Designing a nanobody against a universal stress protein

A tyrosine sits on one of the target's helices, an aromatic ring in a stretch rich in acidic side chains and glutamines. That helix, with nearby strands and a loop, forms our site on a nucleotide-binding universal stress protein of the UspA family from Halobacteriales.

Target sequence: MTERVLLPLDGNDHGRRAYEHAAQLFPEATFVLLHVINPSDASVPVDGAMSSFPEGWYDQQQDRAEQVFEGIEERAAADDIETTQVVELGKPTRKILDTAEAENVDHIVMSTHGRQGVSRLLLGSTAETVVRCSSVPVTIAP

Starting nanobody: QVQLVETGGGLVQPGGSLRLSCTASGFSFTFLKWTWYRQAPGKQRELVAVIRILIDQTNYTDSVRGRFTISRDNTKNMVYLQMNSLKPEDTAVYYCNVKDGESWGQGTQVTVSS

Backbone model:
């Protein structure tokens, strides 16, 4: 049966390296590409409910998600790897774990750090929490 | 390249109901925002309803609030516009869209007989 591998992506070079690692390990898997919009990073208002998002915010997030997926999808097409794409809004750790369950993922492959450029010697807090809390194997790509 | 297809229009008596559907294809993931517009003869295209997927937020222009409901099909790349208590002034071609600057579909004609 075809394995399903979750790749959380935020549009940096670490996502490309995570993809390449996953493609080496699971060349016949289906890749679930996940982009999580973090409310803190997207300047979402505190009360969030019916309150205003900045004008054009949703179009901007649509464009961002398209950019995040485009490079990976191009590589996956060249590698003959099937992908599906998911966009979520929320805390990255929670959405990664929730998506792994919802998509019946067998494995998670992550980069060593996200957009904030933390030390390469340390796991970012998102990766650390996912490793600790995941019910499936997690690989951290260098 | 996004392809938008609107269906469900027709001729209906005042007070009647219709449900419009919009499908978007040619894209790999679901759109985050869906908007219904309408254009009556000789008038500018106007906003009718918006749904924002990530936060389940809906908004409506005042003239349709309480009569129209925008919703989505959770299992498909499709949204609906349920139109109740239709009035002659609701007569228009209805269009959906998913992002500013995208190409328009053919639309679907709604005619409320007077």

Every structure and effect on binding here comes from a prediction model, with no laboratory test behind it. Numbering is sequential along each chain, without an antibody scheme. Mutated residues are the binder's, and the residues they touch, such as that tyrosine, Tyr58, are the target's. Each design is compared with the parent sequence, the best so far.

We begin with F31E, L54V and I55V. Phe31 in CDR1 rests on Gln62; in CDR2, Leu54 lies against Tyr58, Glu88 and Leu89, while Ile55 grazes Phe53, Tyr58 and Leu89. Does the target gain a stronger partner?

Prediction: no, a much weaker one, with no reliable pose. Shorter side chains and a new acid near an acidic helix could both hurt, but we cannot separate them.

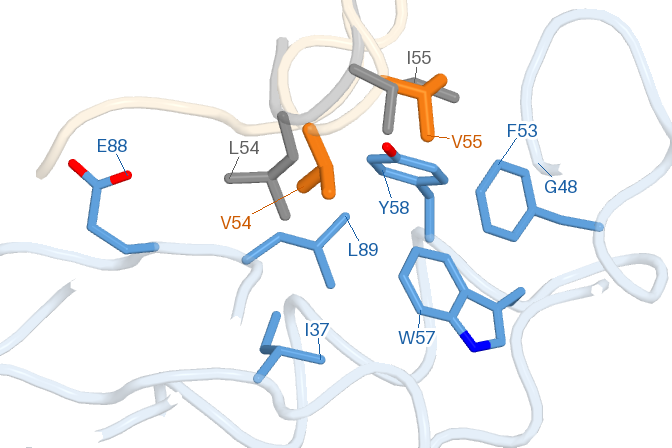
L54V and I55V laid onto the parent pose near Tyr58 and Leu89, with old side chains gray, new ones orange and target residues blue. In every panel, a dashed line is a polar contact in that particular model; the text counts only contacts that most of the models share.

Next come L32K and Q57F. Leu32 in CDR1 contacts Gln61, Gln62 and Val87, and Gln57 in CDR2 brushes Met50 and Ser51. True or false: these mutations favor binding.

Prediction: false; they disfavor it. The model finds no dependable pose. Burying lysine's charge beside Val87 may be costly, though Q57F could contribute.

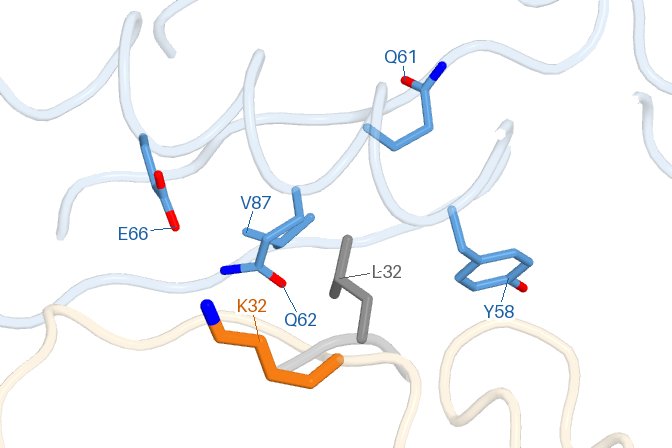
L32K laid onto the parent pose among Gln61, Gln62 and Val87.

L32I rearranges that same leucine, whose backbone also hydrogen-bonds to Gln62. What is the verdict?

Prediction: beneficial. Isoleucine keeps those contacts and adds Tyr58, while the backbone of binder Thr30 gains a bond to Gln62. Branching nearer the backbone probably fits this patch better. L32I enters the parent sequence.

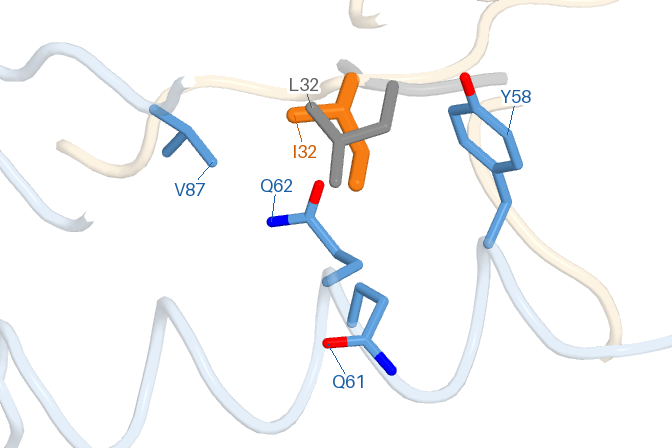
L32I with Tyr58, Gln61, Gln62 and Val87.

L54I makes the same swap at Leu54, now lying against Trp57, Tyr58, Val87, Glu88 and Leu89. Should we expect better or worse binding?

Prediction: far worse, and no pose is trustworthy. The two side chains are equally hydrophobic, so shape presumably matters in this parent's arrangement.

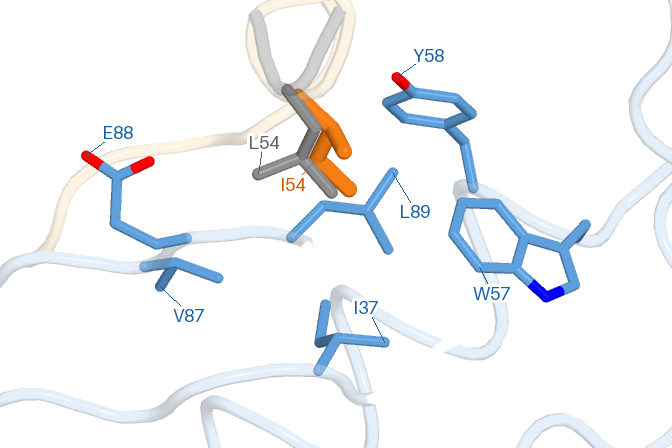
L54I laid onto the parent pose near Trp57, Tyr58 and Leu89.

Consider T30S with I32T. Thr30 bonds through its backbone to Gln62 and Gln85, and Ile32 nestles among Tyr58, Gln61, Gln62 and Val87. Is the target held more firmly?

Prediction: no, much less firmly. The pose shifts, Ser30 only skims the strand around Gln85, and Thr32 hydrogen-bonds to Tyr58 and Gln62 while still touching Val87. Those bonds seem a poor trade for the lost packing.

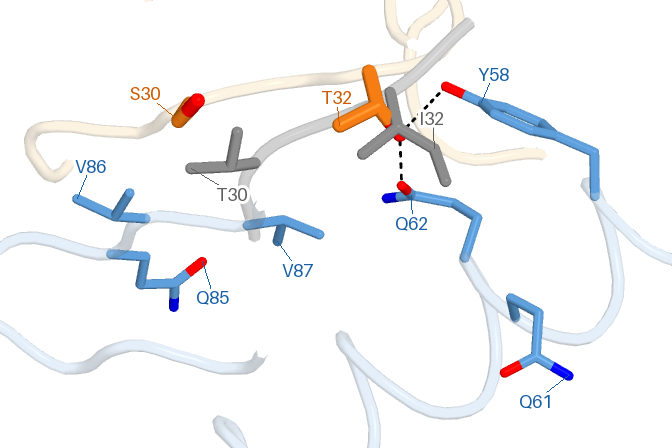
I32T and T30S with Tyr58, Gln62, Gln85 and Val87.

R52I and D100S remove two charges. Arg52 in CDR2 leans on Tyr58, and Asp100 in CDR3 bonds through its backbone to Asp59, leaving two acids close together. Does this make a stronger partner?

Prediction: yes, a stronger one. In a shifted pose, Ile52 meets both Phe53 and Tyr58, and Ser100 adds a hydrogen bond to Asp59. Better aromatic packing and relief of charge repulsion are both plausible causes. The parent sequence takes both mutations.

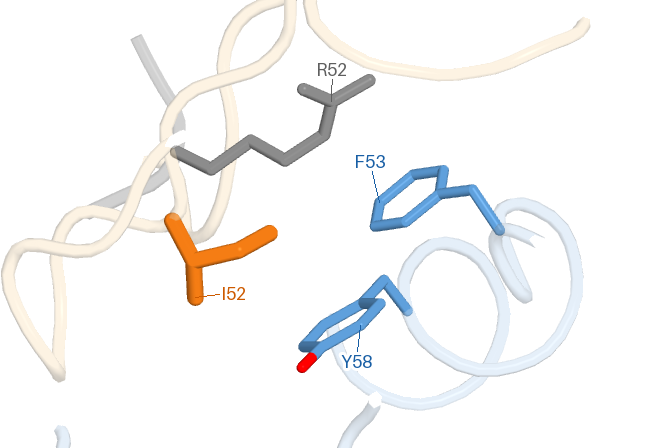
R52I with Phe53 and Tyr58.

Now take F29N and V50M. Phe29 in CDR1 lies on Glu66, and Val50 in CDR2 on the target's Met50 and Phe53. True or false: the pair favors binding.

Prediction: false; binding suffers. Asn29 makes a backbone bond to Gln85, and the new methionine meets Glu55 instead. Binder Lys33 and Ile52 both lose Phe53, suggesting a disturbed hydrophobic cluster.

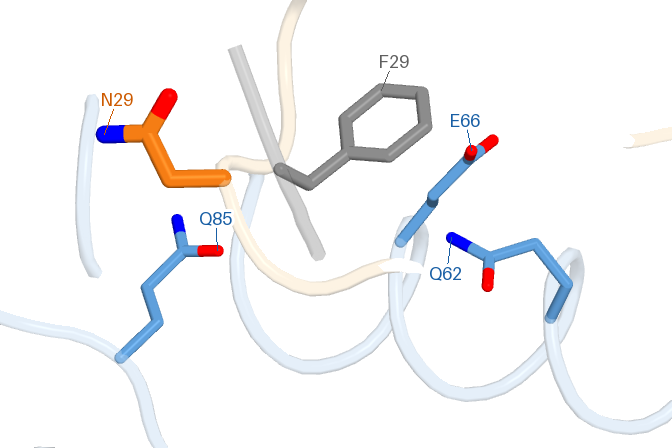
F29N with Gln62, Glu66 and Gln85.

F29L and V50W revisit those positions, joined by Q57K, where Gln57 now touches Val46. Your verdict?

Prediction: strongly detrimental. Leu29 contacts Glu66 and Phe69, Lys57 merely grazes Ser51, and Trp50 bonds to Glu55, which binder Tyr37 lets go. Again a larger residue at 50 gives up Met50 and Phe53, so bulk there is a suspect.

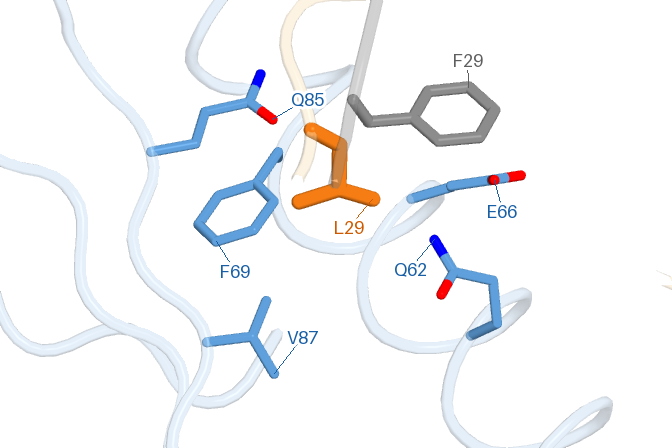
F29L with Glu66, Phe69 and Gln85.

T35P alters Thr35, which only brushes Glu55. Would this design bind better or worse?

Prediction: much worse. Proline has no steady target contact, and binder Ile32 and Lys33 lose contacts. Proline lacks a backbone hydrogen-bond donor and may distort the support for CDR1.

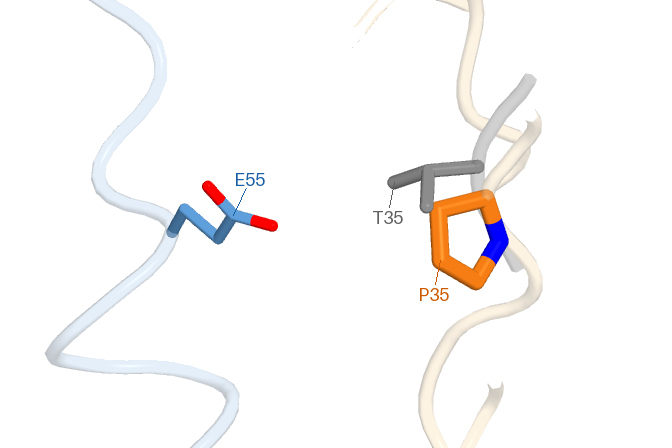
T35P with Glu55.

Try I32T with K33R. Ile32 now touches Ile37, Tyr58, Gln61 and Gln62; Lys33 lies along Phe53 and Tyr58 and forms salt bridges with Glu55 and Asp59. Is the grip firmer?

Prediction: no, far looser, with no credible pose. Arginine preserves the charge, so the polar threonine is the likelier cause, though this pair cannot establish that.

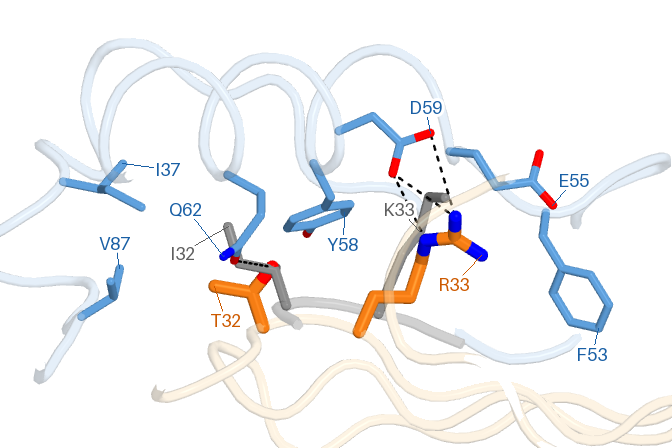
K33R and I32T with Phe53, Glu55, Tyr58 and Asp59.

Now K33R comes with F29N, replacing that bridging lysine and the ring on Glu66. Does the target get a stronger partner?

Prediction: no, a weaker one. Arg33 keeps both salt bridges but loses Phe53, and Asn29 again bonds through its backbone to Gln85. Keeping the charge appears insufficient, although either mutation could be responsible.

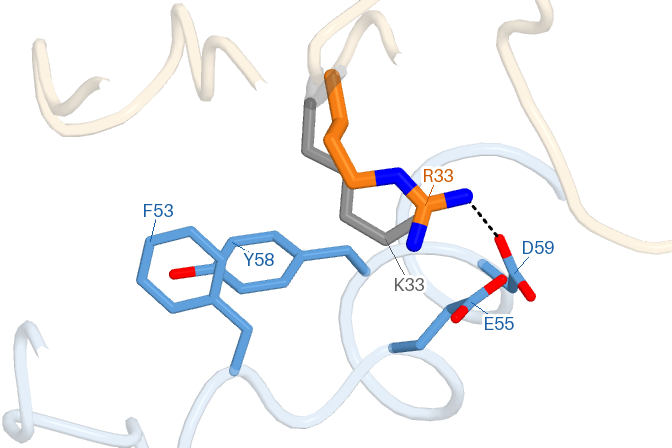
K33R with Phe53, Glu55, Tyr58 and Asp59.

S28G, F29G and V98P arrive together. Ser28 skims Gln85, Phe29 covers Glu66, and Val98 in CDR3 skims Asp59. True or false: these favor binding.

Prediction: false; binding is essentially unaffected. The glycines make little or no contact, and Pro98 remains marginal. Binder Phe27 moves onto Glu66, perhaps standing in for the missing ring.

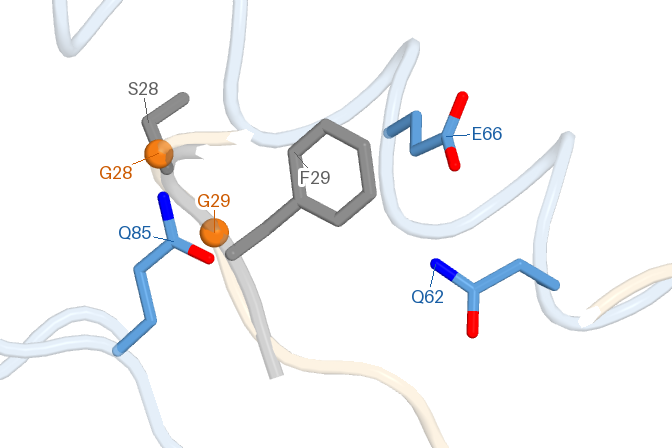
F29G and S28G with Gln62, Glu66 and Gln85.

What is the verdict on I32T alone, replacing the isoleucine that touches Ile37, Tyr58, Gln61 and Gln62?

Prediction: severely detrimental, leaving no reliable pose. Threonine keeps the branching but is smaller and polar, so this spot seems to need hydrophobic bulk. This mutation alone could account for the earlier losses that included it.

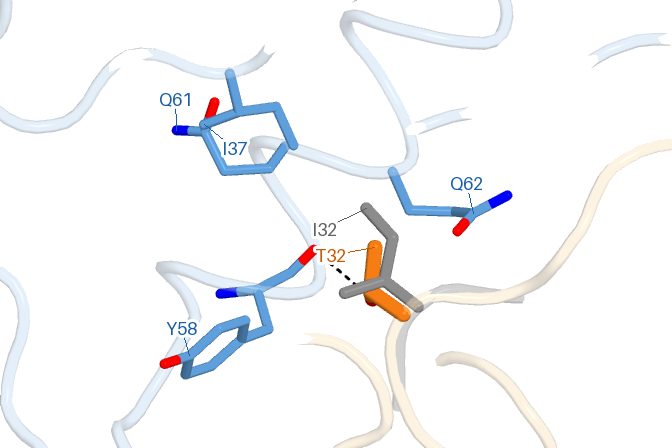
I32T with Ile37, Tyr58, Gln61 and Gln62.

I32N replaces the same isoleucine, while L54M changes the leucine against Val87, Glu88 and Leu89. Better binding or worse?

Prediction: far worse, and the model cannot settle on a pose. Another polar residue at 32 fits the pattern, leaving methionine's own effect unknown.

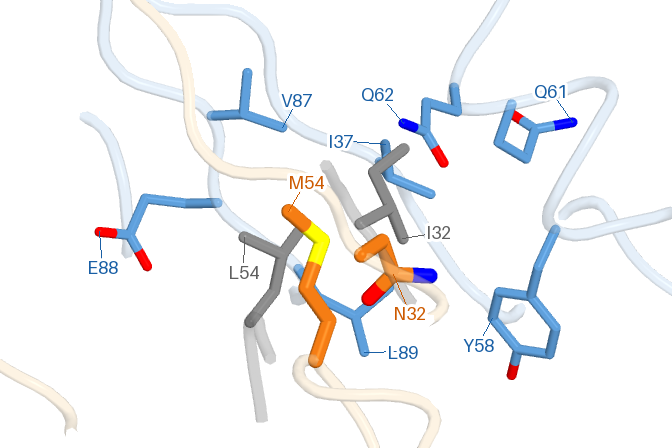
L54M and I32N with Tyr58, Gln62, Val87 and Leu89.

F29Y adds a hydroxyl to the ring resting on Glu66. Is the target bound more firmly?

Prediction: no, about as firmly. Tyr29 hydrogen-bonds to Glu66 and also reaches Phe69 and Gln85. The new bond may only repay the cost of displacing water. We keep phenylalanine.

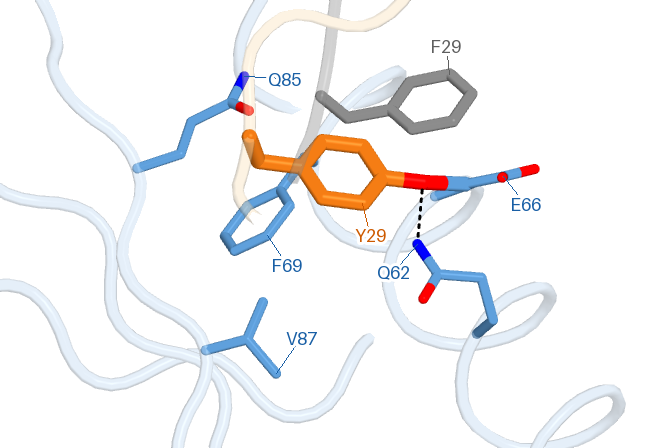
F29Y with Glu66, Phe69 and Gln85.

F31S removes a ring that now only grazes Gln62. Is the result a stronger partner?

Prediction: no, a much weaker one. Serine grazes Gln62 too, so direct contact explains little. Binder Lys33, Tyr37 and Leu47 all lose contacts, hinting that Phe31 helps shape the binding face.

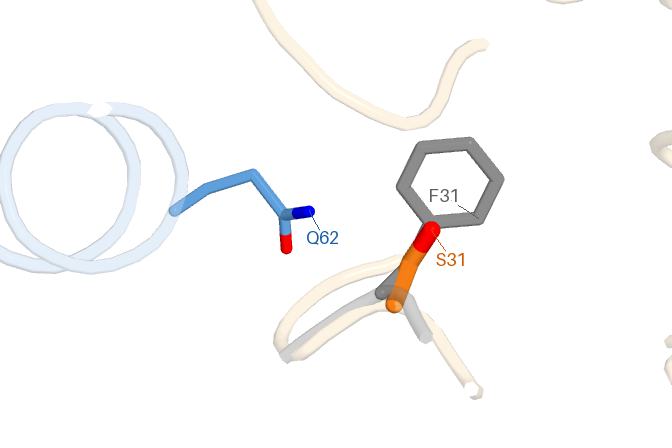
F31S with Gln62.

In CDR3, V98G and S100L replace a valine that brushes Asp59 and a serine hydrogen-bonded to it. True or false: they favor binding.

Prediction: false; they strongly disfavor it. Gly98 remains peripheral, and Leu100 touches Glu55 and keeps only the backbone bond to Asp59. A greasy side chain between acids, or a floppier loop, could be the reason.

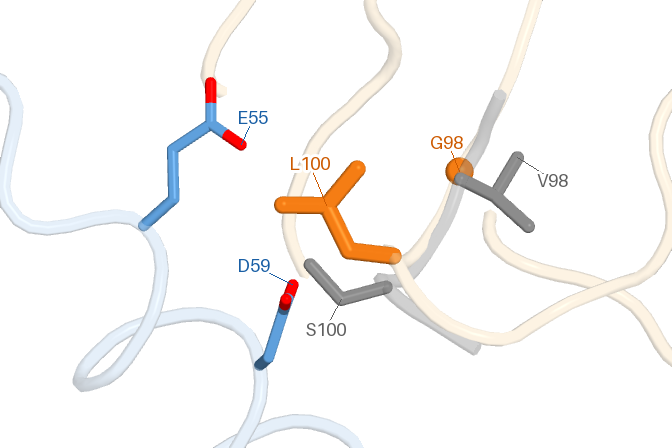
S100L and V98G with Glu55 and Asp59.

Consider S28T, L54I and Q57K. Ser28 skims Gln85, Leu54 meets Val87, Glu88 and Leu89, and Gln57 rests on Val46. What is your verdict?

Prediction: beneficial, and all three are kept. The backbones of Thr28 and binder Thr30 bond to Gln85, Ile54 contacts Val87 and Leu89, and Lys57 stays on Val46. L54I alone was very harmful earlier, so the shifted pose or its companions may accommodate it. No single mutation can claim the gain.

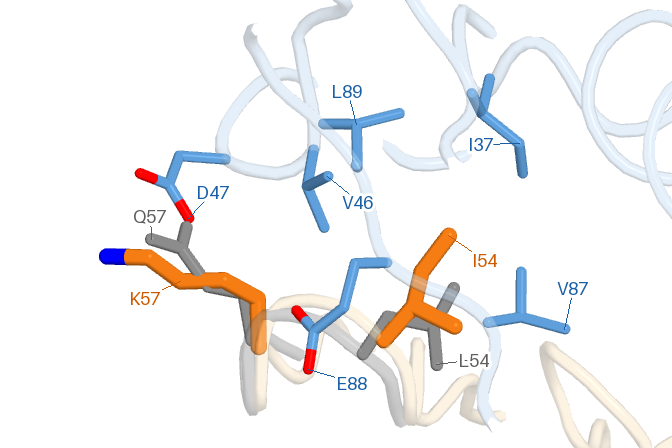
L54I and Q57K with Val46, Val87 and Leu89.

That design is the best overall, carrying S28T, L32I, R52I, L54I, Q57K and D100S. It is predicted to bind far better than the start, though its modelled interface is only moderately certain.

Final sequence: QVQLVETGGGLVQPGGSLRLSCTASGFTFTFIKWTWYRQAPGKQRELVAVIIIIIDKTNYTDSVRGRFTISRDNTKNMVYLQMNSLKPEDTAVYYCNVKSGESWGQGTQVTVSS

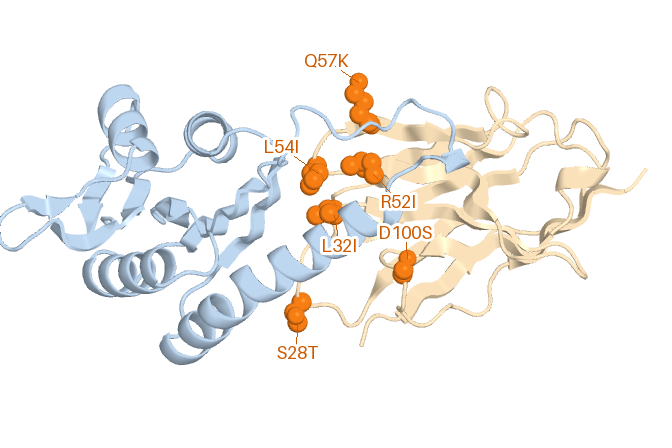
The final complex, with the target pale blue, the binder pale orange and side chains that differ from the start as orange spheres.

So what does this target want? The predictions favor hydrophobic side chains around its Tyr58, above all isoleucine at binder position 32. Binder Val50 and Ile52 cover the target's Phe53, and position 54 offers an aliphatic side chain to Val87 and Leu89, its best shape depending on context. For the target's acids, the favored design supplies Lys33 and a small, uncharged Ser100 at Asp59, and Lys99, never varied, at Asp63 and Glu66. The backbone of CDR1 bonds to the target's Gln62 and Gln85.

Binder position 29 accepts phenylalanine or tyrosine equally, whereas Phe31 is worth keeping despite its slight contact. The predictions argue against polar residues at 32, serine at 31 and proline at 35, and, less certainly because they came with other mutations, against bulk at 50, asparagine at 29, arginine at 33 and leucine at 100.